The target is a bacterial periplasmic divalent cation tolerance protein.

Target sequence: MDEARNAKDFGVVWTTLPEEAQARALARAIVEAGLGACVQRQAVRSTYLWQGALCDEAEWLLSIKTVRANFEPLARFIRDHHPYTVPEIVMLPWAASTPDYAQWVLETTRRAELPAANAGSGGASHDS

Starting nanobody, numbered sequentially along the chain: QWQLVESGGGLVQAGGSLRLSCTASGFTRPIKDMGWYRQTAGNEREWVAWITRLGLTEYADSVKGRFTISRDNAKNTVYLQMNSLKPEDTAVYYCAAMPRPLIAAEARLYWGQGTPVTVSS

This is the structural model for those sequences.
Amino acid sequence: MDEARNAKDFGVVWTTLPEEAQARALARAIVEAGLGACVQRQAVRSTYLWQGALCDEAEWLLSIKTVRANFEPLARFIRDHHPYTVPEIVMLPWAASTPDYAQWVLETTRRAELPAANAGSGGASHDS
Amino acid sequence: QWQLVESGGGLVQAGGSLRLSCTASGFTRPIKDMGWYRQTAGNEREWVAWITRLGLTEYADSVKGRFTISRDNAKNTVYLQMNSLKPEDTAVYYCAAMPRPLIAAEARLYWGQGTPVTVSS
Repeated sequence: MDEARNAKDFGVVWTTLPEEAQARALARAIVEAGLGACVQRQAVRSTYLWQGALCDEAEWLLSIKTVRANFEPLARFIRDHHPYTVPEIVMLPWAASTPDYAQWVLETTRRAELPAANAGSGGASHDS
Repeated sequence: QWQLVESGGGLVQAGGSLRLSCTASGFTRPIKDMGWYRQTAGNEREWVAWITRLGLTEYADSVKGRFTISRDNAKNTVYLQMNSLKPEDTAVYYCAAMPRPLIAAEARLYWGQGTPVTVSS
């Protein structure tokens, strides 16, 4: 508990998805699993070299507000559900935050861990 | 050669139901995600419902609670159960599939031919 008071114990995790529907589905699942307090979605364009070609691709950036302690389970969750084989999953620790916001992020991600076994398991109400 | 074969469209009265299906075959990479889009004349295709290989689903706000997407991974088939249909649901419905990409440059949606749905008043 003591370490949750420092800004470095919080951060933003970035990942990008190719389609808005995929970004929306992953964002919802992350929040429902309690792995992130808030997920912002932004349309972006990505420029890079791939196999000798210059690429310019539309993507959807997820900015996931969470605690540092959630990085490993969040990264695993993202990899399991991400369309890309090699997705961007990077964490940017906070330099500073207002106390009320940091407290809300802490409570929202910590409270999701409290119910035994079935907290934040995802809202999969339909299966094939 | 790959195919996405849709079925189940047609004419239905408002308040009615339809079930669409789409079977994927001939893809060289495993299908990761599948979904349904729809399009009216003069407009962009709009996303309707999406399902991942592991069963996460998401819906456009306009259809949430009325439409249900599901899939059978063994058959590479995706379904859309459309209940409580409204005239504004009238569109050509397209199945979409994403074979597993390595990165963004490989990410492409592949599309079926479309199946028309008309909801009459």

Every structure and outcome here reflects how a prediction model sees the interface, and none comes from an experiment.

What does T52V+T57D do in the nanobody's CDR2, where neither threonine keeps a steady contact with the target? The pair is expected to help, and this variant becomes the incumbent, the best design so far and the base for further mutations. D57 forms a salt bridge and a backbone hydrogen bond with target R28, while V52 grazes target H81. Binder E58 also gains a salt bridge with target R24. Extra negative charge beside these helix arginines is a plausible reason, though the valine may contribute.

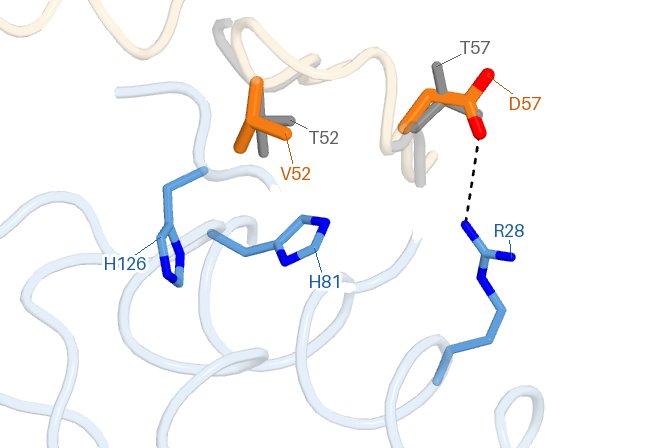
T57D and T52V with target R28 and H81, showing old side chains in gray, new ones in orange and target residues in blue. Here and below, any dashes link polar atoms that lie close in one sampled model; some don't hold up in repeat predictions, and the text doesn't count them.

How does M98V+P101F+L102Q fare in CDR3? M98 lies against target P18 and Q22. P101 rests on target P83 and Y84 and hydrogen-bonds through its backbone to T85, while L102 touches target W50, T85 and V86 and pairs with the V86 backbone. The variant is predicted to bind more weakly. It has no reliable modelled placement, so any explanation is tentative: phenylalanine may crowd the target loop, and the other mutations may give up nonpolar contact.

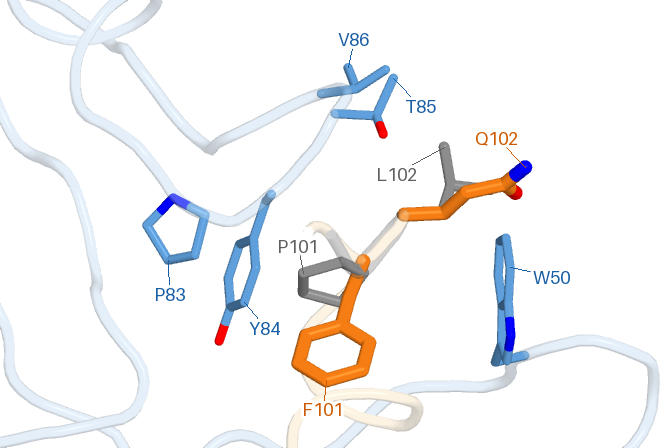
L102Q and P101F with target W50 and the loop from P83 to V86.

What follows from D33E+R53N+A105L? In the incumbent, D33 hydrogen-bonds to target Q22, R53 has no regular partner, and A105 sits against target Y48 and W50, with a backbone hydrogen bond to Y48. These mutations are expected to reduce affinity. The modelled complex is too uncertain to show new contacts. Longer side chains at 33 and 105 could disturb the fit, but neither is tested alone.

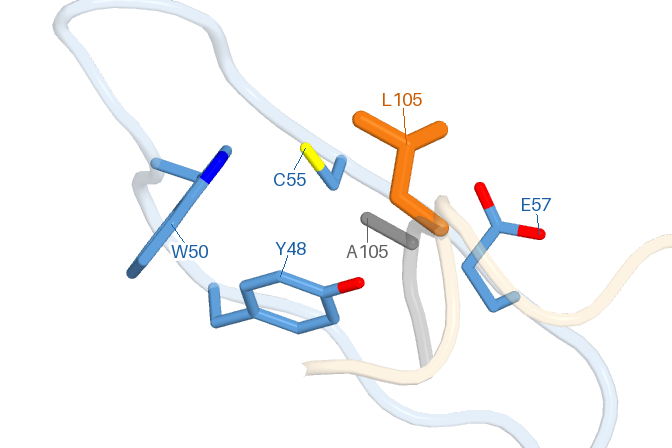
A105L with target Y48, W50, C55 and E57.

Does V52Y+E58M help or hurt? V52 only brushes target H81, whereas E58 lies against target R24 and A25 and forms salt bridges with R24 and R28. The pair is expected to hurt badly, and no dependable binding arrangement emerges. Methionine has no charge to offer the arginines, and tyrosine may be too large for the space beside the target helices.

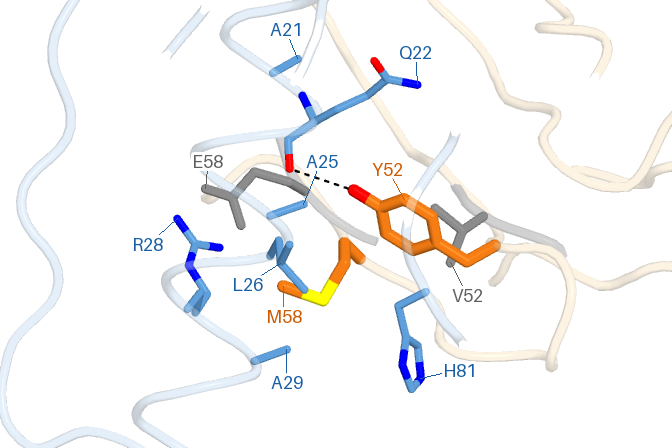
E58M and V52Y with target A25, R28, A29 and H81.

What is the effect of R53L+P101Y+I103L? R53 makes no lasting contact, P101 holds the target loop from P83 to T85, and I103 leans on target Y48 and W50. The predicted effect is negative, with the nanobody's position left unresolved. As with phenylalanine, an aromatic ring at 101 may obstruct the close approach of the backbones, although the altered branching at 103 could also matter.

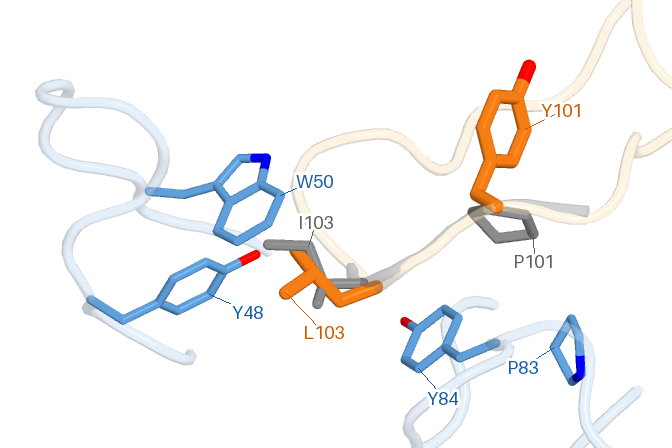
P101Y and I103L with target Y48, W50, P83 and Y84.

How does the interface respond to R100Y+L102K+A107S? R100 skims target P83 and T85, L102 nestles against target W50, T85 and V86, and A107 touches target P18. This variant is predicted to bind much more weakly. Its contacts cannot be read with confidence, but it puts a charge and a hydroxyl where nonpolar side chains meet largely nonpolar partners, which may be costly.

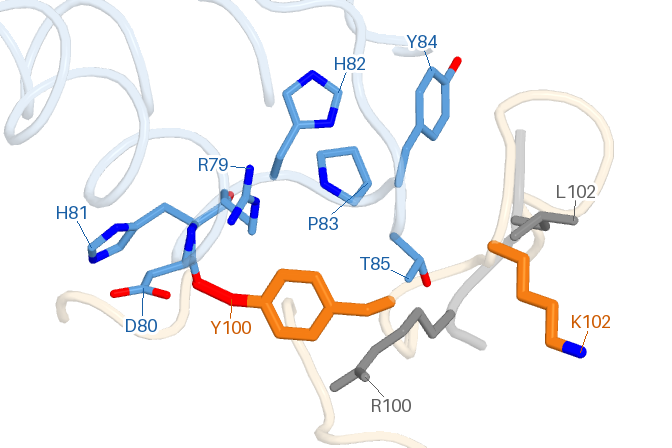
R100Y and L102K with the target stretch from R79 to T85.

What happens with E58R+P101G, which replaces the glutamate paired with target R24 and R28 and the proline resting on target P83 and Y84? A large reduction in affinity is expected, and the prediction offers no trustworthy geometry. An arginine at 58 would probably repel the target arginines. Glycine may add to the cost by loosening CDR3 and leaving no side chain to meet Y84.

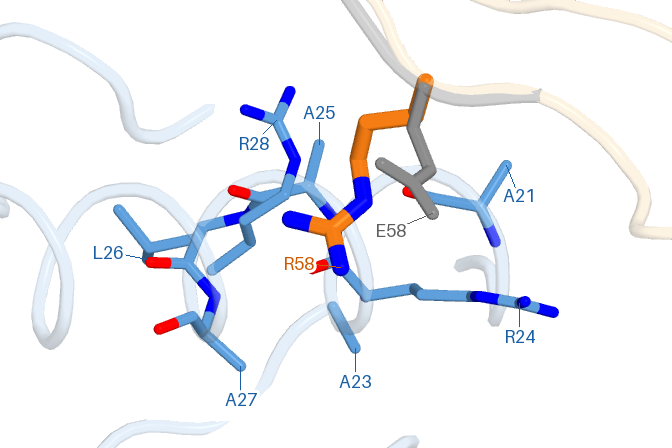
E58R laid onto the incumbent's pose, with target R24, A25 and R28.

Where does D57T+A104H lead? It restores threonine in place of the aspartate bridging to target R28, and changes an alanine tucked against target E57, E59 and Y84. The combination is expected to hurt. How it would dock is unclear, but threonine cannot keep the salt bridge, and histidine may fit poorly in the space alanine occupies.

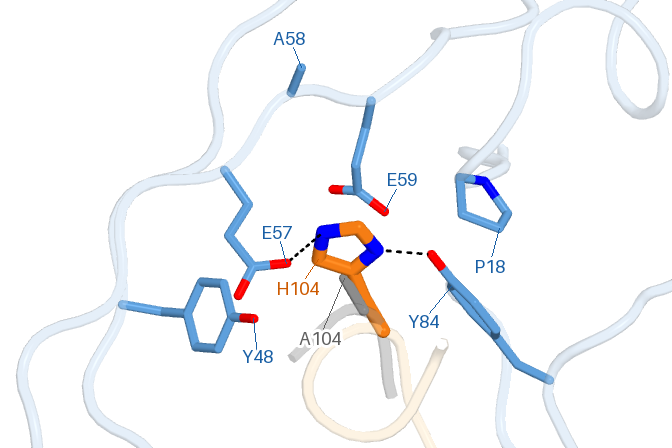
A104H with target Y48, E57, E59 and Y84.

What comes of W50Q+Y59E? The nanobody's own W50 covers target A21 and Q22, and its Y59 has only a glancing contact with target R24. The predicted effect is strongly negative, and the complex has no well-defined arrangement. Removing the tryptophan's broad face from the helix is a likely cost. Any attraction between the new glutamate and R24 seems insufficient to compensate, and losing the tyrosine may itself do harm.

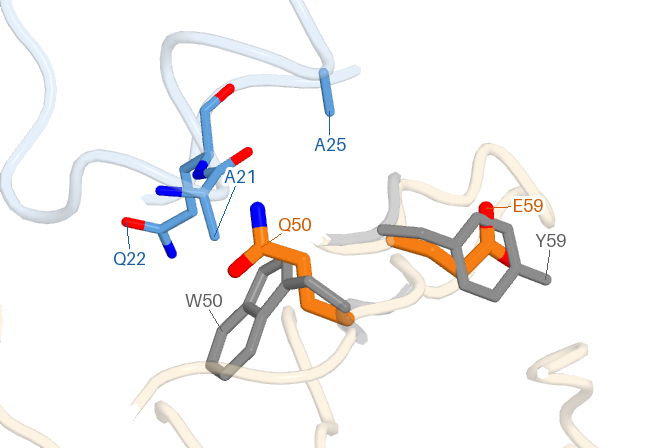
W50Q and Y59E placed on the incumbent's pose, with target A21, Q22 and A25.

How does E58F+P101V+A104I compare with the incumbent? E58 pairs with target R24 and R28, P101 lies along target P83 to T85, and A104 meets target E57, E59 and Y84. The variant is predicted to bind far more weakly. Without a credible structure, the cause can only be inferred: the salt bridges at 58 are no longer possible, and branched side chains at 101 and 104 may be awkward around target Y84.

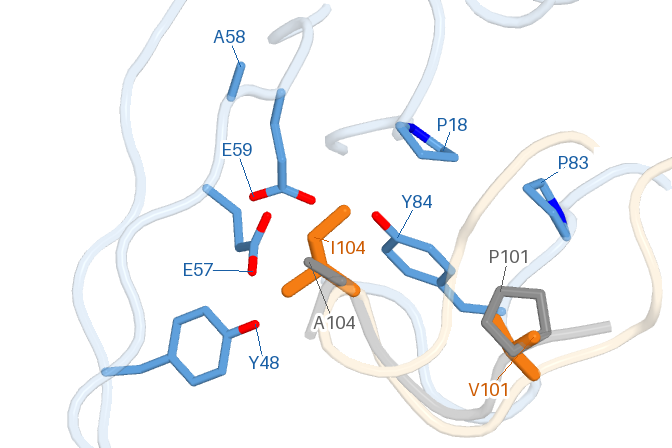
A104I and P101V with target Y48, E57, E59, P83 and Y84.

What about V52Y+E58Q, again changing the valine near target H81 and the glutamate that engages target R24 and R28? This is expected to reduce affinity sharply, and the binding mode is uncertain. Glutamine keeps roughly the shape of glutamate without its charge, which suggests that the charge matters. However, both this variant and the one with E58M carry V52Y, so the tyrosine could also explain both results.

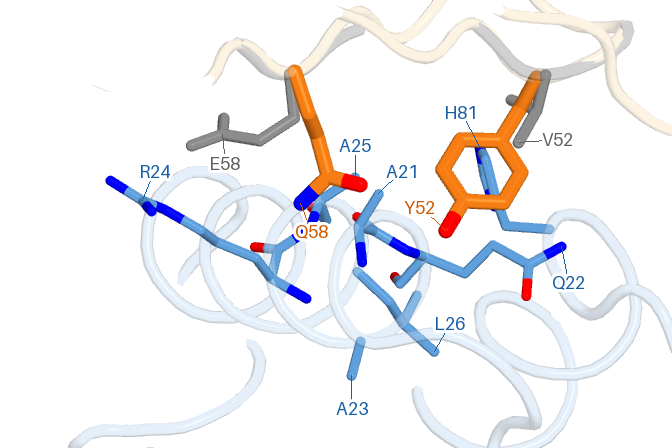
E58Q and V52Y overlaid on the incumbent's pose, with target R24, A25 and H81.

Which way does A104Y+A107R move the prediction? A104 sits among target E57, E59 and Y84, and A107 rests on target P18. The pair is expected to hurt a great deal. No new contacts can be assigned reliably, but both replacements are much larger than alanine and may hold CDR3 away from the surface.

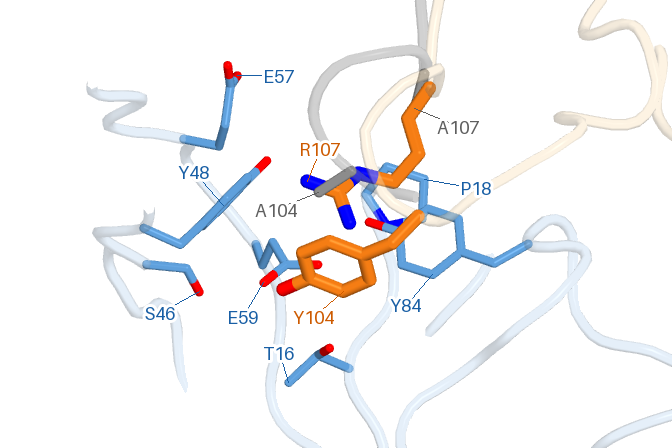
A104Y and A107R set on the incumbent's pose, with target P18, Y48, E57, E59 and Y84.

What does R53Y+P101A+A104P bring? R53 has no stable partner, P101 contacts target P83, Y84 and T85, and A104 touches target E57, E59 and Y84. The variant is predicted to bind much more tightly and becomes the incumbent. A101 makes backbone-to-backbone hydrogen bonds with target P83 as well as T85 and still touches Y84. P104 keeps the alanine's partners and adds target Y48, while Y53 finds no steady contact.

Elsewhere, binder K32 and M98 now rest on target P83, and binder D33 on target Q22. K32 loses its hydrogen bond to the backbone of target H82, and binder L102 lets go of target V86. Alanine has the backbone NH that proline lacks, which may allow the new bond to P83, and proline at 104 may stiffen the loop while adding little bulk. The mutations arrive together, so none can be given sole credit.

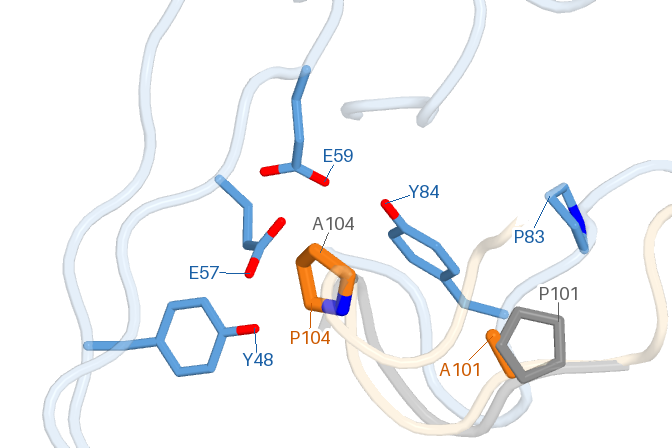
A104P and P101A with target Y48, E57, E59, P83 and Y84.

How does L54Y+L102V fare on this incumbent, where L54 lies against target D80 and H81, and L102 against target W50 and T85? The predicted effect is negative, so both leucines stay. Y54 keeps D80 but loses H81. V102 keeps W50 and trades T85 for V86, including a backbone hydrogen bond. Binder R100 and A105 gain packing with target T85 and C55, respectively, but binder K32 and M98 come off target P83. The losses around H81 and P83 may outweigh the gains, though the contacts alone do not settle it.

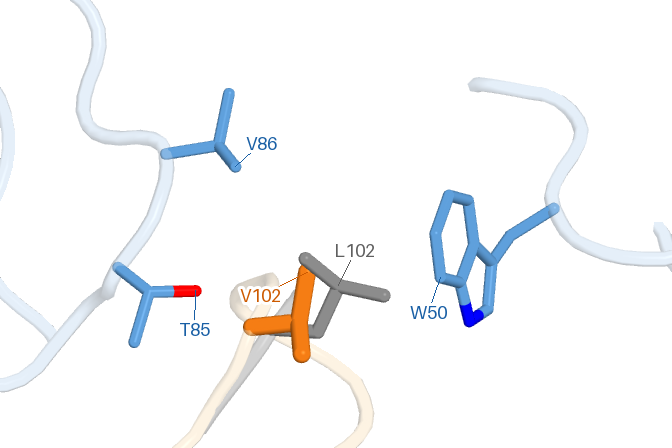
L102V with target W50, T85 and V86.

What results from K32A+R100E, given that K32 rests on target P83 and R100 only brushes target P83 and T85? The pair is expected to enhance affinity and is carried forward. A32 still reaches P83, and E100 settles against T85, which binder L102 no longer touches. No new salt bridge appears, and these small shifts do not clearly explain the gain. Shedding long, flexible, positively charged side chains may play a part.

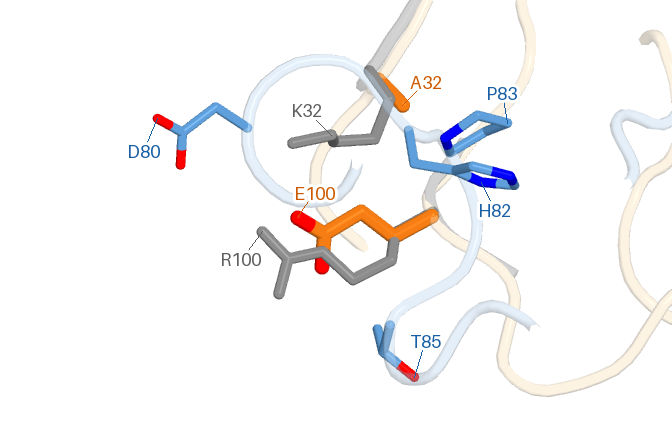
R100E and K32A with target D80, H82, P83 and T85.

The best design overall carries K32A+T52V+R53Y+T57D+R100E+P101A+A104P. It is predicted to bind much more tightly than the starting nanobody, with moderate confidence in its modelled interface.

Final sequence: QWQLVESGGGLVQAGGSLRLSCTASGFTRPIADMGWYRQTAGNEREWVAWIVYLGLDEYADSVKGRFTISRDNAKNTVYLQMNSLKPEDTAVYYCAAMPEALIPAEARLYWGQGTPVTVSS

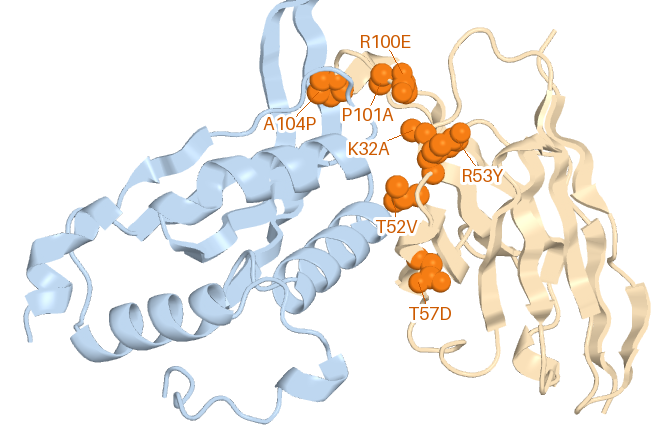
The whole final complex, with the target in pale blue, the nanobody in pale orange and side chains that differ from the start as orange spheres.

Against this target, the predictions favor acidic side chains facing the helix arginines R24 and R28, supplied by binder D57, E58 and D61. They also favor nonpolar cover nearby: binder W47 and W50 around target A21, and V52, L54 and L56 across target A25, A29, D80 and H81. Binder D33 adds a hydrogen bond to target Q22.

In CDR3, the predictions favor a close fit with compact residues. Alanine at 101 pairs its backbone with target P83 and T85, proline at 104 sits among target Y48, E57, E59 and Y84, and alanines remain at 105 and 107. Larger nonpolar side chains suit position 98, near target P18 and P83, and positions 102 and 103, against target W50. Alanine at 32 with glutamate at 100 is preferred to the original basic pair.

Since every variant combines mutations, the cautions are inferences. The predictions argue against removing the negative charge at binder 57 or 58, giving up the tryptophan at 50, making 102 polar or charged, and placing bulky side chains at 52, 101, 104, 105 or 107.